Side-chain swaps in a nanobody against a protein adenylyltransferase

The starting design is a nanobody, a single antibody domain with three binding loops, CDR1 to CDR3. Its target is a protein adenylyltransferase, and how it sits on that target is uncertain. All structures and outcomes here are computed, with no experiment to confirm them.

Target sequence: MTERDEVLLVLKREVIGVKDRFGVKRIGLFGSVVRNEANHTSDLDILIEFDPATVSYQKYLDLEKFLQSLFTRPVEIVTTDGVSSYILPAISREVIWI

Starting nanobody: AVQLQASGGGFVQPGGSLRLSCAASGFTLSDYGTGWFRQAPGKEREFVSYIAANYGRPYYADSVKGRFTISRDNSKNTVYLQMNSLRAEDTATYYCAKNNGYYFSPRERGMDYWGQGTQVTVSS

This is the structural model for those sequences.
């Protein structure tokens, strides 16, 4: 089982709770873990689309804390409303939506 | 070249108001998030407010929520921070910074260009 498969299993188990608790429309995995280029110390790059009606700074902080508690490696959050239009196409091509 | 020019700081009495400006050149503000951070003497730099790229959703630290308002004028390529009900603890150098367009983090690690600071002094 690859590092990617292990991360995906955890995220799939938690996705309903993440959407409900933190106002998340979609959650995806991208970056080196998706490409199977990661090791145990590599960051986890997670793409988040928040529900714009309910998003807040506190929900962002709570989500970051929760996702970090699921993994021993650093979790990095990129949001669809915050990422530049120059970078989003590259992420979109490799992202695995949960 | 990317530049951020912060201005509008000054000396104000408690309960007063100031409006900070962050004029951007070399990039379009709506393509990247913009944050305000502040640093008081002897303290670490802390998050104040952030306006997201595309839809311009604002975010605030709890310590300023309800008192400060971030806004963006795309025609002037400028972000503003309206600071109301100022307190002595708001005294700091205020910095604006451009998000790298990648990580959404209220911490400074997500910022790739920083403006010069503007001093805000709230004196009782």
């Amino acid at each position: 089982m690859t590092e990617r498969d292990e991360v995906l299993l955890v995220l799939k188990r938690e996705v309903i709770g993440v959407k409900d608790r933190f106002g998340v429309k979609r959650i995806g995995l991208f970056g080196s873990v998706v490409r199977n280029e990661a090791n145990h110390t590599s960051d986890l790059d997670i793409l988040i689309e928040f529900d714009p009606a309910t998003v807040s700074y506190q929900k962002y902080l709570d989500l970051e804390k929760f996702l970090q508690s699921l993994f021993t490696r650093p979790v990095e959050i990129v949001t669809t409303d915050g990422v530049s239009s120059y970078i989003l196409p590259a992420i979109s091509r490799e992202v695995i939506w949960i | 070249a990317v530049q951020l020019q912060a201005s509008g700081g000054g000396f104000v009495q408690p309960g007063g108001s100031l409006r900070l400006s962050c004029a951007a050149s070399g990039f379009t503000l709506s393509d990247y998030g913009t944050g305000w951070f502040r640093q008081a003497p002897g303290k670490e730099r802390e998050f104040v407010s952030y306006i997201a790229a595309n839809y311009g959703r604002p975010y605030y630290a709890d310590s300023v929520k309800g008192r400060f308002t971030i806004s963006r004028d795309n025609s002037k390529n400028t972000v503003y921070l309206q600071m109301n009900s100022l307190r002595a603890e708001d005294t700091a150098t205020y910095y604006c910074a451009k998000n790298n367009g990648y990580y959404f983090s209220p911490r400074e690690r997500g910022m790739d260009y920083w403006g010069q600071g503007t001093q805000v002094t709230v004196s009782s």

Residues are numbered sequentially along each chain, without an antibody numbering scheme. Every swap is in the binder, and each design is compared with its parent, the best design so far.

The first design changes asparagine 54 to phenylalanine in CDR2 and tyrosine 102 to phenylalanine in CDR3. Basically, the pair pushes predicted binding downward. Both swaps remove polar groups, but neither design can be placed reliably, so contacts offer no explanation.

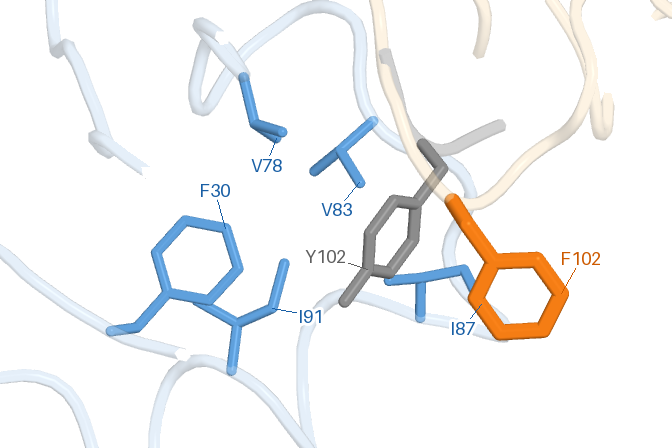
Tyrosine 102 to phenylalanine, with the old side chain gray, the new one orange, and target Phe30, Val78, Val83, Ile87 and Ile91 blue. Throughout, dashed lines are the polar contacts of just the one model drawn; the description keeps to bonds found in a majority of the models.

Given tyrosine 59 to serine in CDR2 and tyrosine 103 to arginine in CDR3, the model expects diminished binding. Two aromatic rings go at once and the pose remains uncertain, so neither swap can be singled out.

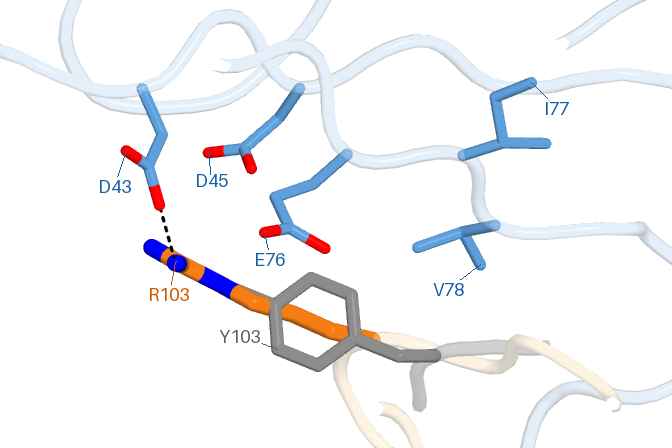
Tyrosine 103 to arginine, with target Asp43, Asp45, Glu76 and Val78.

Predicted affinity following tyrosine 32 to leucine in CDR1 and serine 105 to threonine in CDR3 is roughly maintained. Here the binder can be placed: Thr105 lies against target Tyr60 and hydrogen-bonds to it, while Leu32 finds no consistent partner. The start remains the parent.

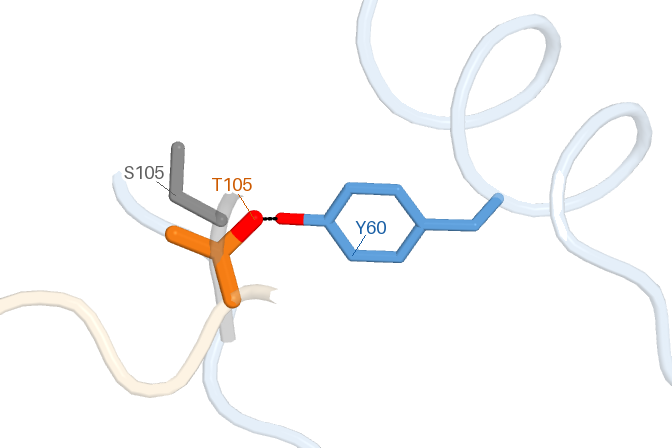
Serine 105 to threonine, with target Tyr60.

Carrying alanine 53 to glutamate in CDR2 and tyrosine 103 to phenylalanine, the binder is impaired in predicted binding. One swap adds a charge and the other removes a hydroxyl, but without a dependable pose the cause stays open.

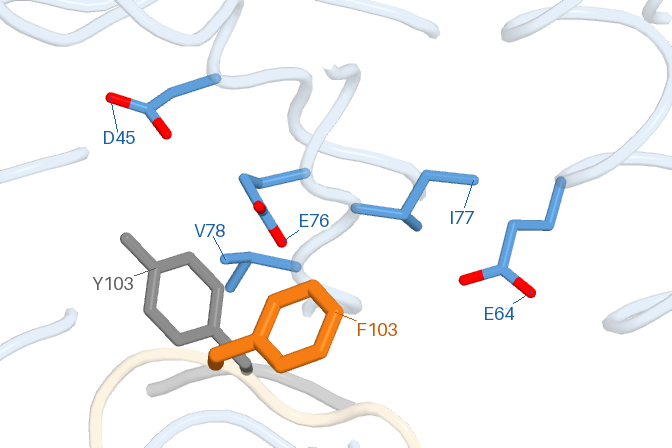
Tyrosine 103 to phenylalanine, with target Asp45, Glu76 and Val78.

Relative to the parent, a design with arginine 57 to threonine in CDR2 probably binds better, according to the model. The binder now has a defined pose, with Thr57 touching and hydrogen-bonding to Asp81 in a target loop. A short polar side chain seems to fit here better than a long cationic one. This design becomes the parent.

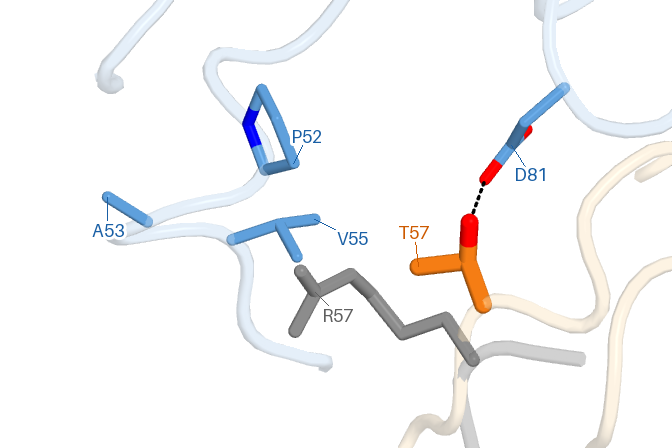
Arginine 57 to threonine, with target Pro52, Val55 and Asp81.

Predicted affinity after tyrosine 59 to aspartate: greatly reduced. In the parent, Tyr59 rests on target Val55, Ser56 and Tyr57 and hydrogen-bonds to target Asp81. With aspartate, the pose becomes uncertain again. The likely cost is twofold, a lost ring and a negative charge brought near another.

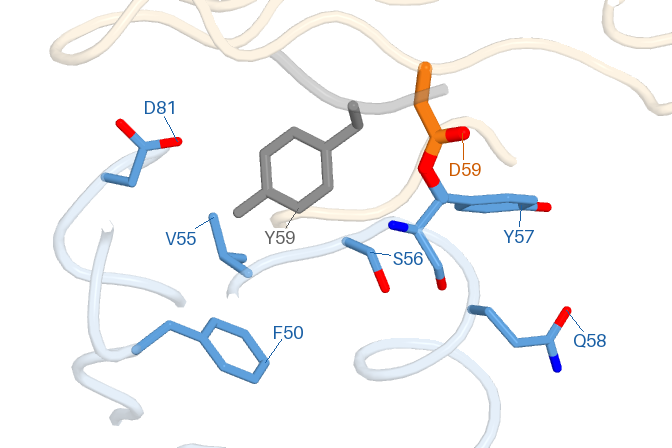
Tyrosine 59 to aspartate, with target Val55, Ser56, Tyr57 and Asp81.

Basically, asparagine 54 to arginine pushes modelled binding upward. Both residues touch target Asp81, pair with its backbone and hydrogen-bond to the backbone of target Thr80 and Val83, so local contacts do not explain the gain. It may arise in CDR3, where Tyr102 now meets target Phe30, and Phe104 touches target Thr79 and forms a backbone hydrogen bond with target Ile77. Arg54 is carried forward.

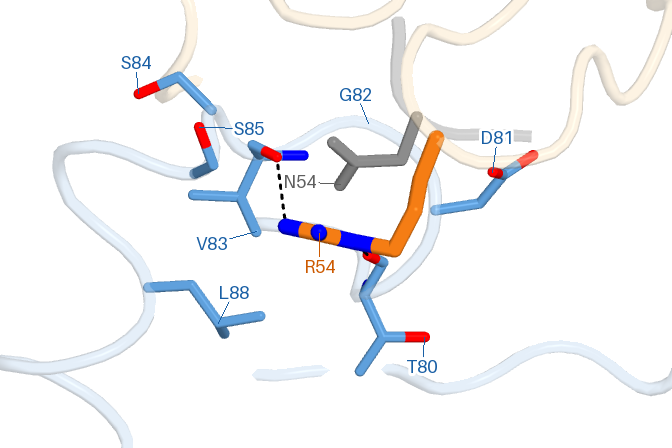
Asparagine 54 to arginine, with target Thr80, Asp81, Val83 and Leu88.

Given arginine 107 to leucine in CDR3, the model expects essentially unaltered binding. Arg107 forms a salt bridge with Glu64 on a target helix, whereas leucine makes no lasting contact. The bridge may be worth little, as is common for charge pairs exposed to water, or new packing of binder Tyr103 on target Val78 may compensate. The parent keeps arginine.

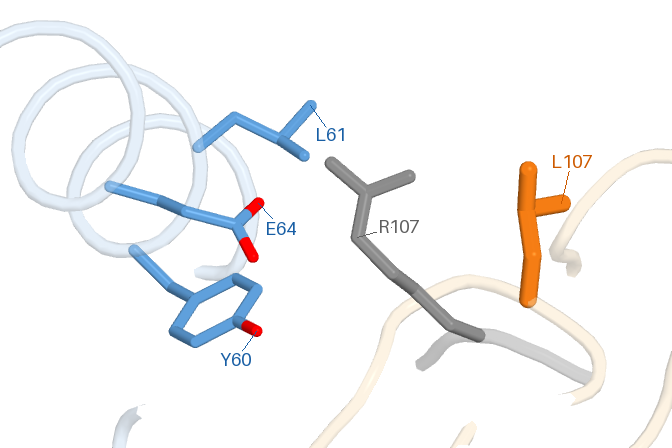
Arginine 107 to leucine, with target Tyr60, Leu61 and Glu64.

Computed affinity following tyrosine 102 to glycine and phenylalanine 104 to glutamine increases over the parent's. Position 102 gives up packing on target Phe30, Val78 and Ile87, and takes over from binder Gly101 a backbone hydrogen bond with target Ser84. Position 104 leaves target Tyr60, Ile77 and Thr79 for target Gly82, while binder Arg54 gains packing on target Val83 and Leu88. Glycine may let the loop settle more comfortably, but the swaps cannot be credited separately. Both pass into the new parent.

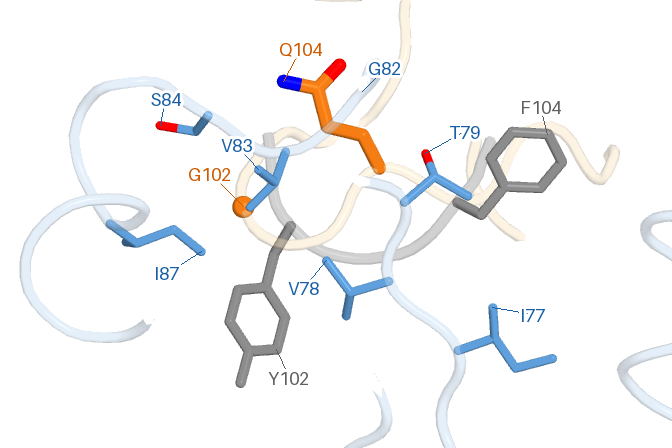
Tyrosine 102 to glycine and phenylalanine 104 to glutamine, with target Ile77, Val78, Gly82, Ser84 and Ile87.

Carrying arginine 107 to tryptophan, the binder is severely impaired in predicted binding. The ring lies on target Tyr57 and Tyr60, replacing arginine's contact with target Leu61 and its bridge to target Glu64. Binder Gly102 also loses its bond to target Ser84. Since leucine is tolerated in an earlier parent, bulk that displaces the loop is a likelier cause than lost charge.

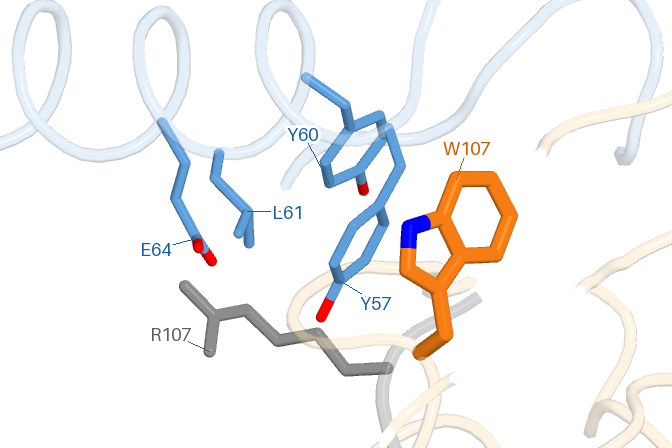
Arginine 107 to tryptophan, with target Tyr57, Tyr60, Leu61 and Glu64.

Relative to the parent, a design with tyrosine 103 to phenylalanine and arginine 107 to asparagine is predicted to bind worse. Phe103 keeps the ring's contacts with target Phe30, Glu76, Val78 and Ile87. Asn107 touches target Tyr57 in place of Leu61 and Glu64, and binder Gly102 again lets go of target Ser84. Either swap could be responsible.

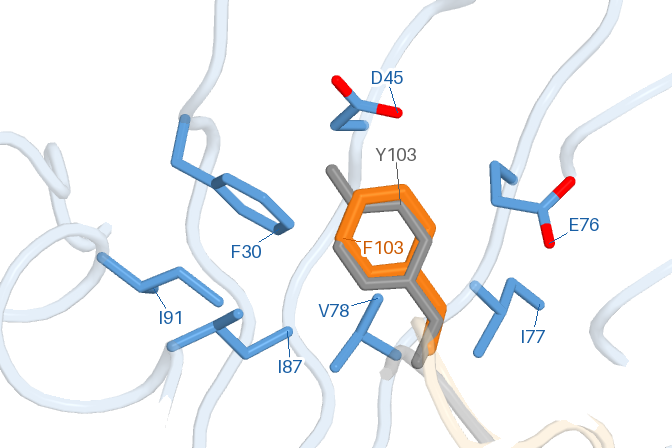
Tyrosine 103 to phenylalanine, with target Phe30, Asp45, Glu76, Val78 and Ile87.

Expected affinity after glutamine 104 to phenylalanine and serine 105 to glycine: improved. Where Gln104 touches target Gly82, the restored Phe104 lies against target Glu76 and pairs its backbone with Ile77 in a target strand. Ser105's hydrogen bond to target Tyr60 gives way to bonds from the backbones of both new residues. Having no side chain at 105 plausibly lets the main chain approach closely, though the pair shares the credit. This is the new parent.

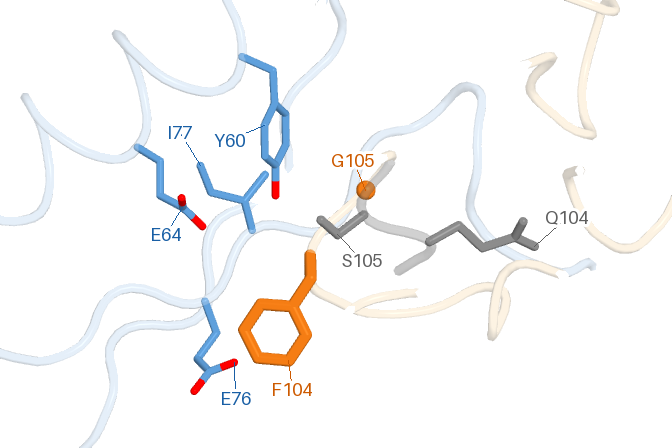
Glutamine 104 to phenylalanine and serine 105 to glycine, with the old binder laid onto the new pose beside target Tyr60, Glu64, Glu76 and Ile77.

Basically, threonine 57 to lysine pushes predicted binding downward. Threonine sits against target Asp81, while lysine reaches to target Pro52 and Val55, hydrogen-bonding to the proline's backbone. Binder Tyr59 also loses its packing on target Asp81. As with arginine here, a long side chain seems to disturb the fit, even though its charge complements the aspartate.

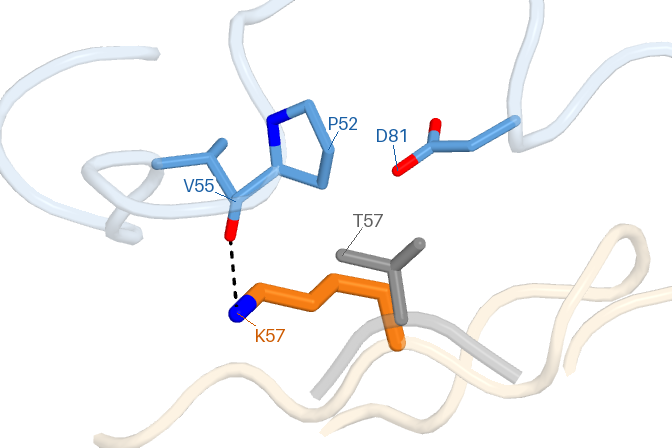
Threonine 57 to lysine, with target Pro52, Val55 and Asp81.

Given glycine 101 to proline in CDR3, the model expects sharply diminished binding. In this parent, Gly101 holds the backbone hydrogen bond with target Ser84. Proline makes no stable contact, and binder Asp31 and Tyr32 lose contacts along target Ser84 to Tyr86. Proline lacks an amide hydrogen and restricts backbone angles, either of which could spoil the pairing.

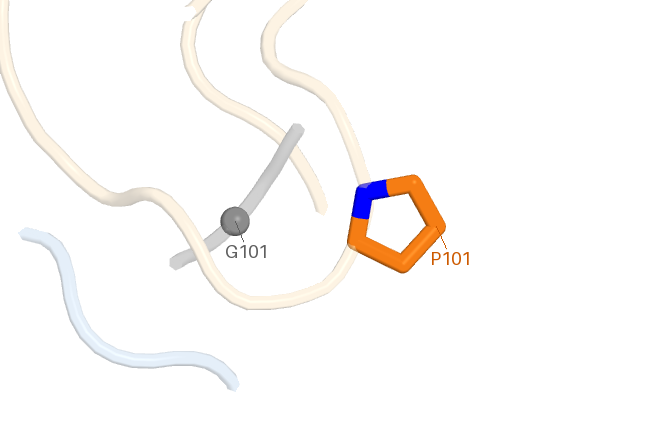
Glycine 101 to proline, with the old binder laid onto the new pose and no target residue near enough to draw.

Modelled affinity following arginine 54 to tyrosine is about maintained. Tyrosine still touches target Asp81 and hydrogen-bonds to the backbone of target Val83, although the bonds to the backbone of target Thr80 and Asp81 go. This suggests that the position does not require a positive charge. Arg54 stays.

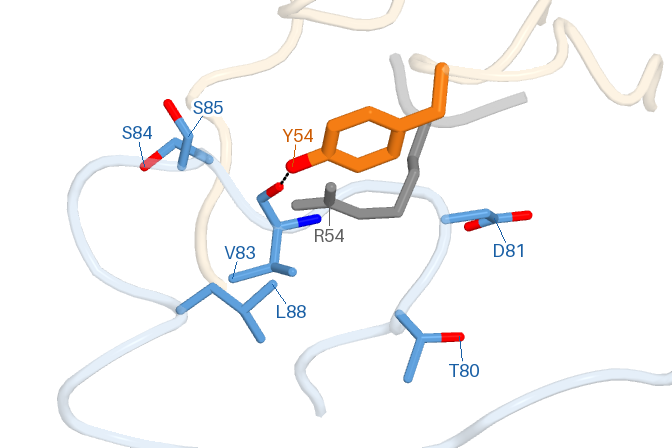
Arginine 54 to tyrosine, with target Thr80, Asp81, Val83 and Leu88.

Carrying phenylalanine 104 to histidine, the binder is practically unchanged in predicted binding. Packing on target Glu76 disappears, but the residue's backbone still bonds to target Tyr60 and Ile77. Those bonds may matter more than which ring is attached. The parent keeps Phe104.

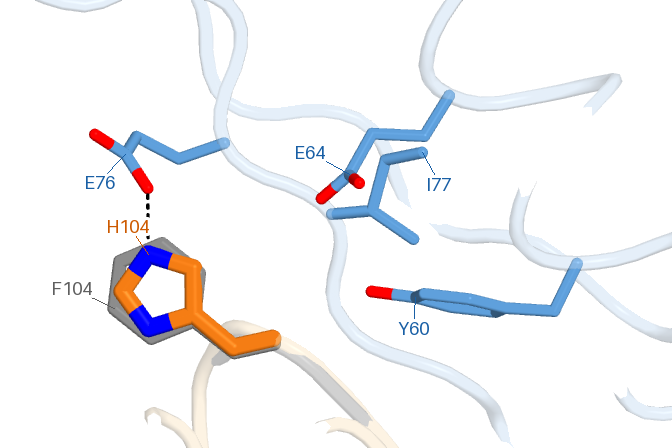
Phenylalanine 104 to histidine, with target Tyr60, Glu76 and Ile77.

Relative to the parent, a design with arginine 54 to asparagine and glycine 101 to proline is expected to bind far worse. Asn54 keeps the bonds to target Thr80 and Asp81 but not Val83, and Pro101 again fails to pair with target Ser84. Proline alone causes a large predicted loss in this parent, so it probably suffices here.

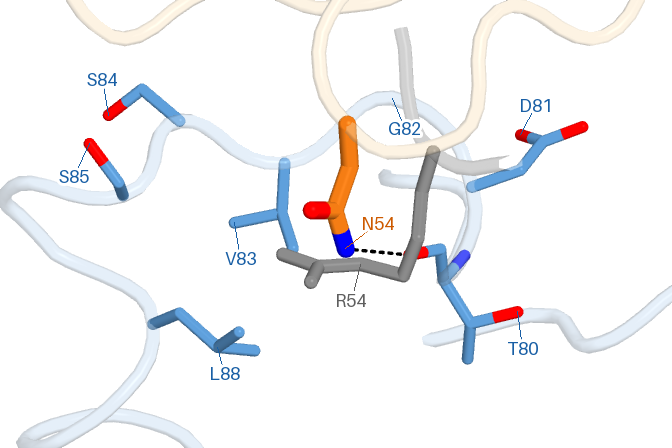
Arginine 54 to asparagine, with target Thr80, Asp81, Gly82 and Val83.

Predicted affinity after tyrosine 103 to phenylalanine and glycine 105 to serine: greatly reduced. Phe103 stays on target Glu76 and Val78 but leaves target Phe30 and Asp45, having no hydroxyl to bond with the aspartate. Ser105 only grazes target Tyr60, where glycine makes a backbone hydrogen bond. Both losses may contribute, in unknown proportions.

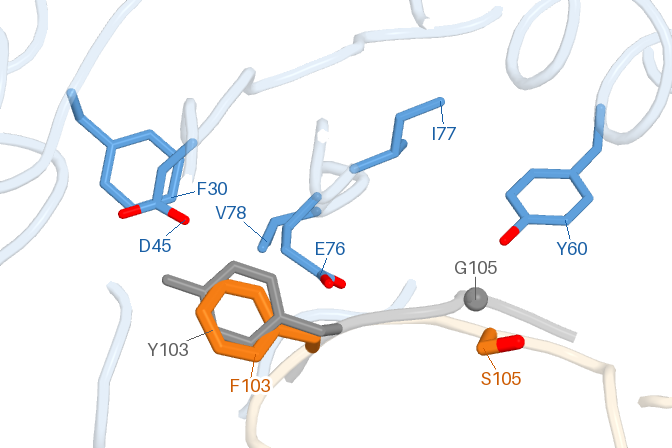
Tyrosine 103 to phenylalanine and glycine 105 to serine, with target Phe30, Asp45, Tyr60, Glu76 and Val78.

Basically, glycine 105 to phenylalanine pushes computed binding steeply downward. Packing on target Tyr60 replaces the backbone hydrogen bond, and binder Tyr103 loses its packing on target Phe30 and Asp45. A new salt bridge from binder Arg109 to target Glu64 does not make up the difference. The ring probably props the loop away from the surface.

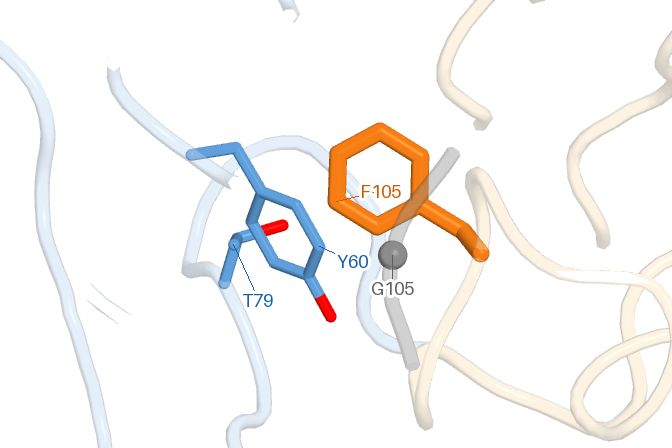
Glycine 105 to phenylalanine, with target Tyr60 and Thr79.

The best design overall carries arginine 57 to threonine, asparagine 54 to arginine, tyrosine 102 to glycine and serine 105 to glycine, with position 104 back at its original phenylalanine. It is predicted to bind far better than the start, and its interface is modelled with confidence.

Its sequence: AVQLQASGGGFVQPGGSLRLSCAASGFTLSDYGTGWFRQAPGKEREFVSYIAARYGTPYYADSVKGRFTISRDNSKNTVYLQMNSLRAEDTATYYCAKNNGGYFGPRERGMDYWGQGTQVTVSS

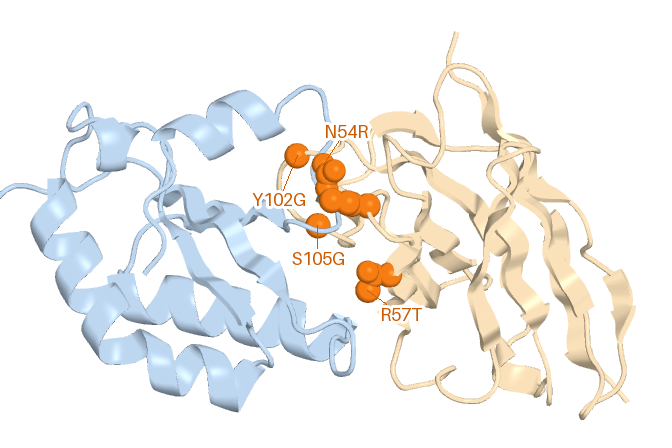
The whole final complex, with the target pale blue, the binder pale orange and the side chains that differ from the start as orange spheres.

The predictions favor a binder that holds the target loop around Asp81 with CDR2. That means a short polar threonine at binder position 57, a tyrosine at 59 that both packs and hydrogen-bonds, and a large hydrogen-bonding residue, arginine or tyrosine, at 54. Binder Asp31 and Tyr32 cover target Ser84 to Tyr86, further along the same loop.

In CDR3, the predictions favor a backbone free to hydrogen-bond with target Ser84, Ile77 and Tyr60. Glycine suits binder positions 101 and 105, and apparently 102, though that swap is only tested in a pair. Tyrosine at 103 lies across target Phe30, Glu76 and Val78 and bonds to target Asp45, while either phenylalanine or histidine serves at 104. Binder Arg107 reaches target Glu64, but its salt bridge appears dispensable. The swaps to avoid, on these predictions, are long cationic side chains at 57, aspartate at 59, proline at 101, bulky aromatics at 105 or 107, and probably the replacement of tyrosine at 103.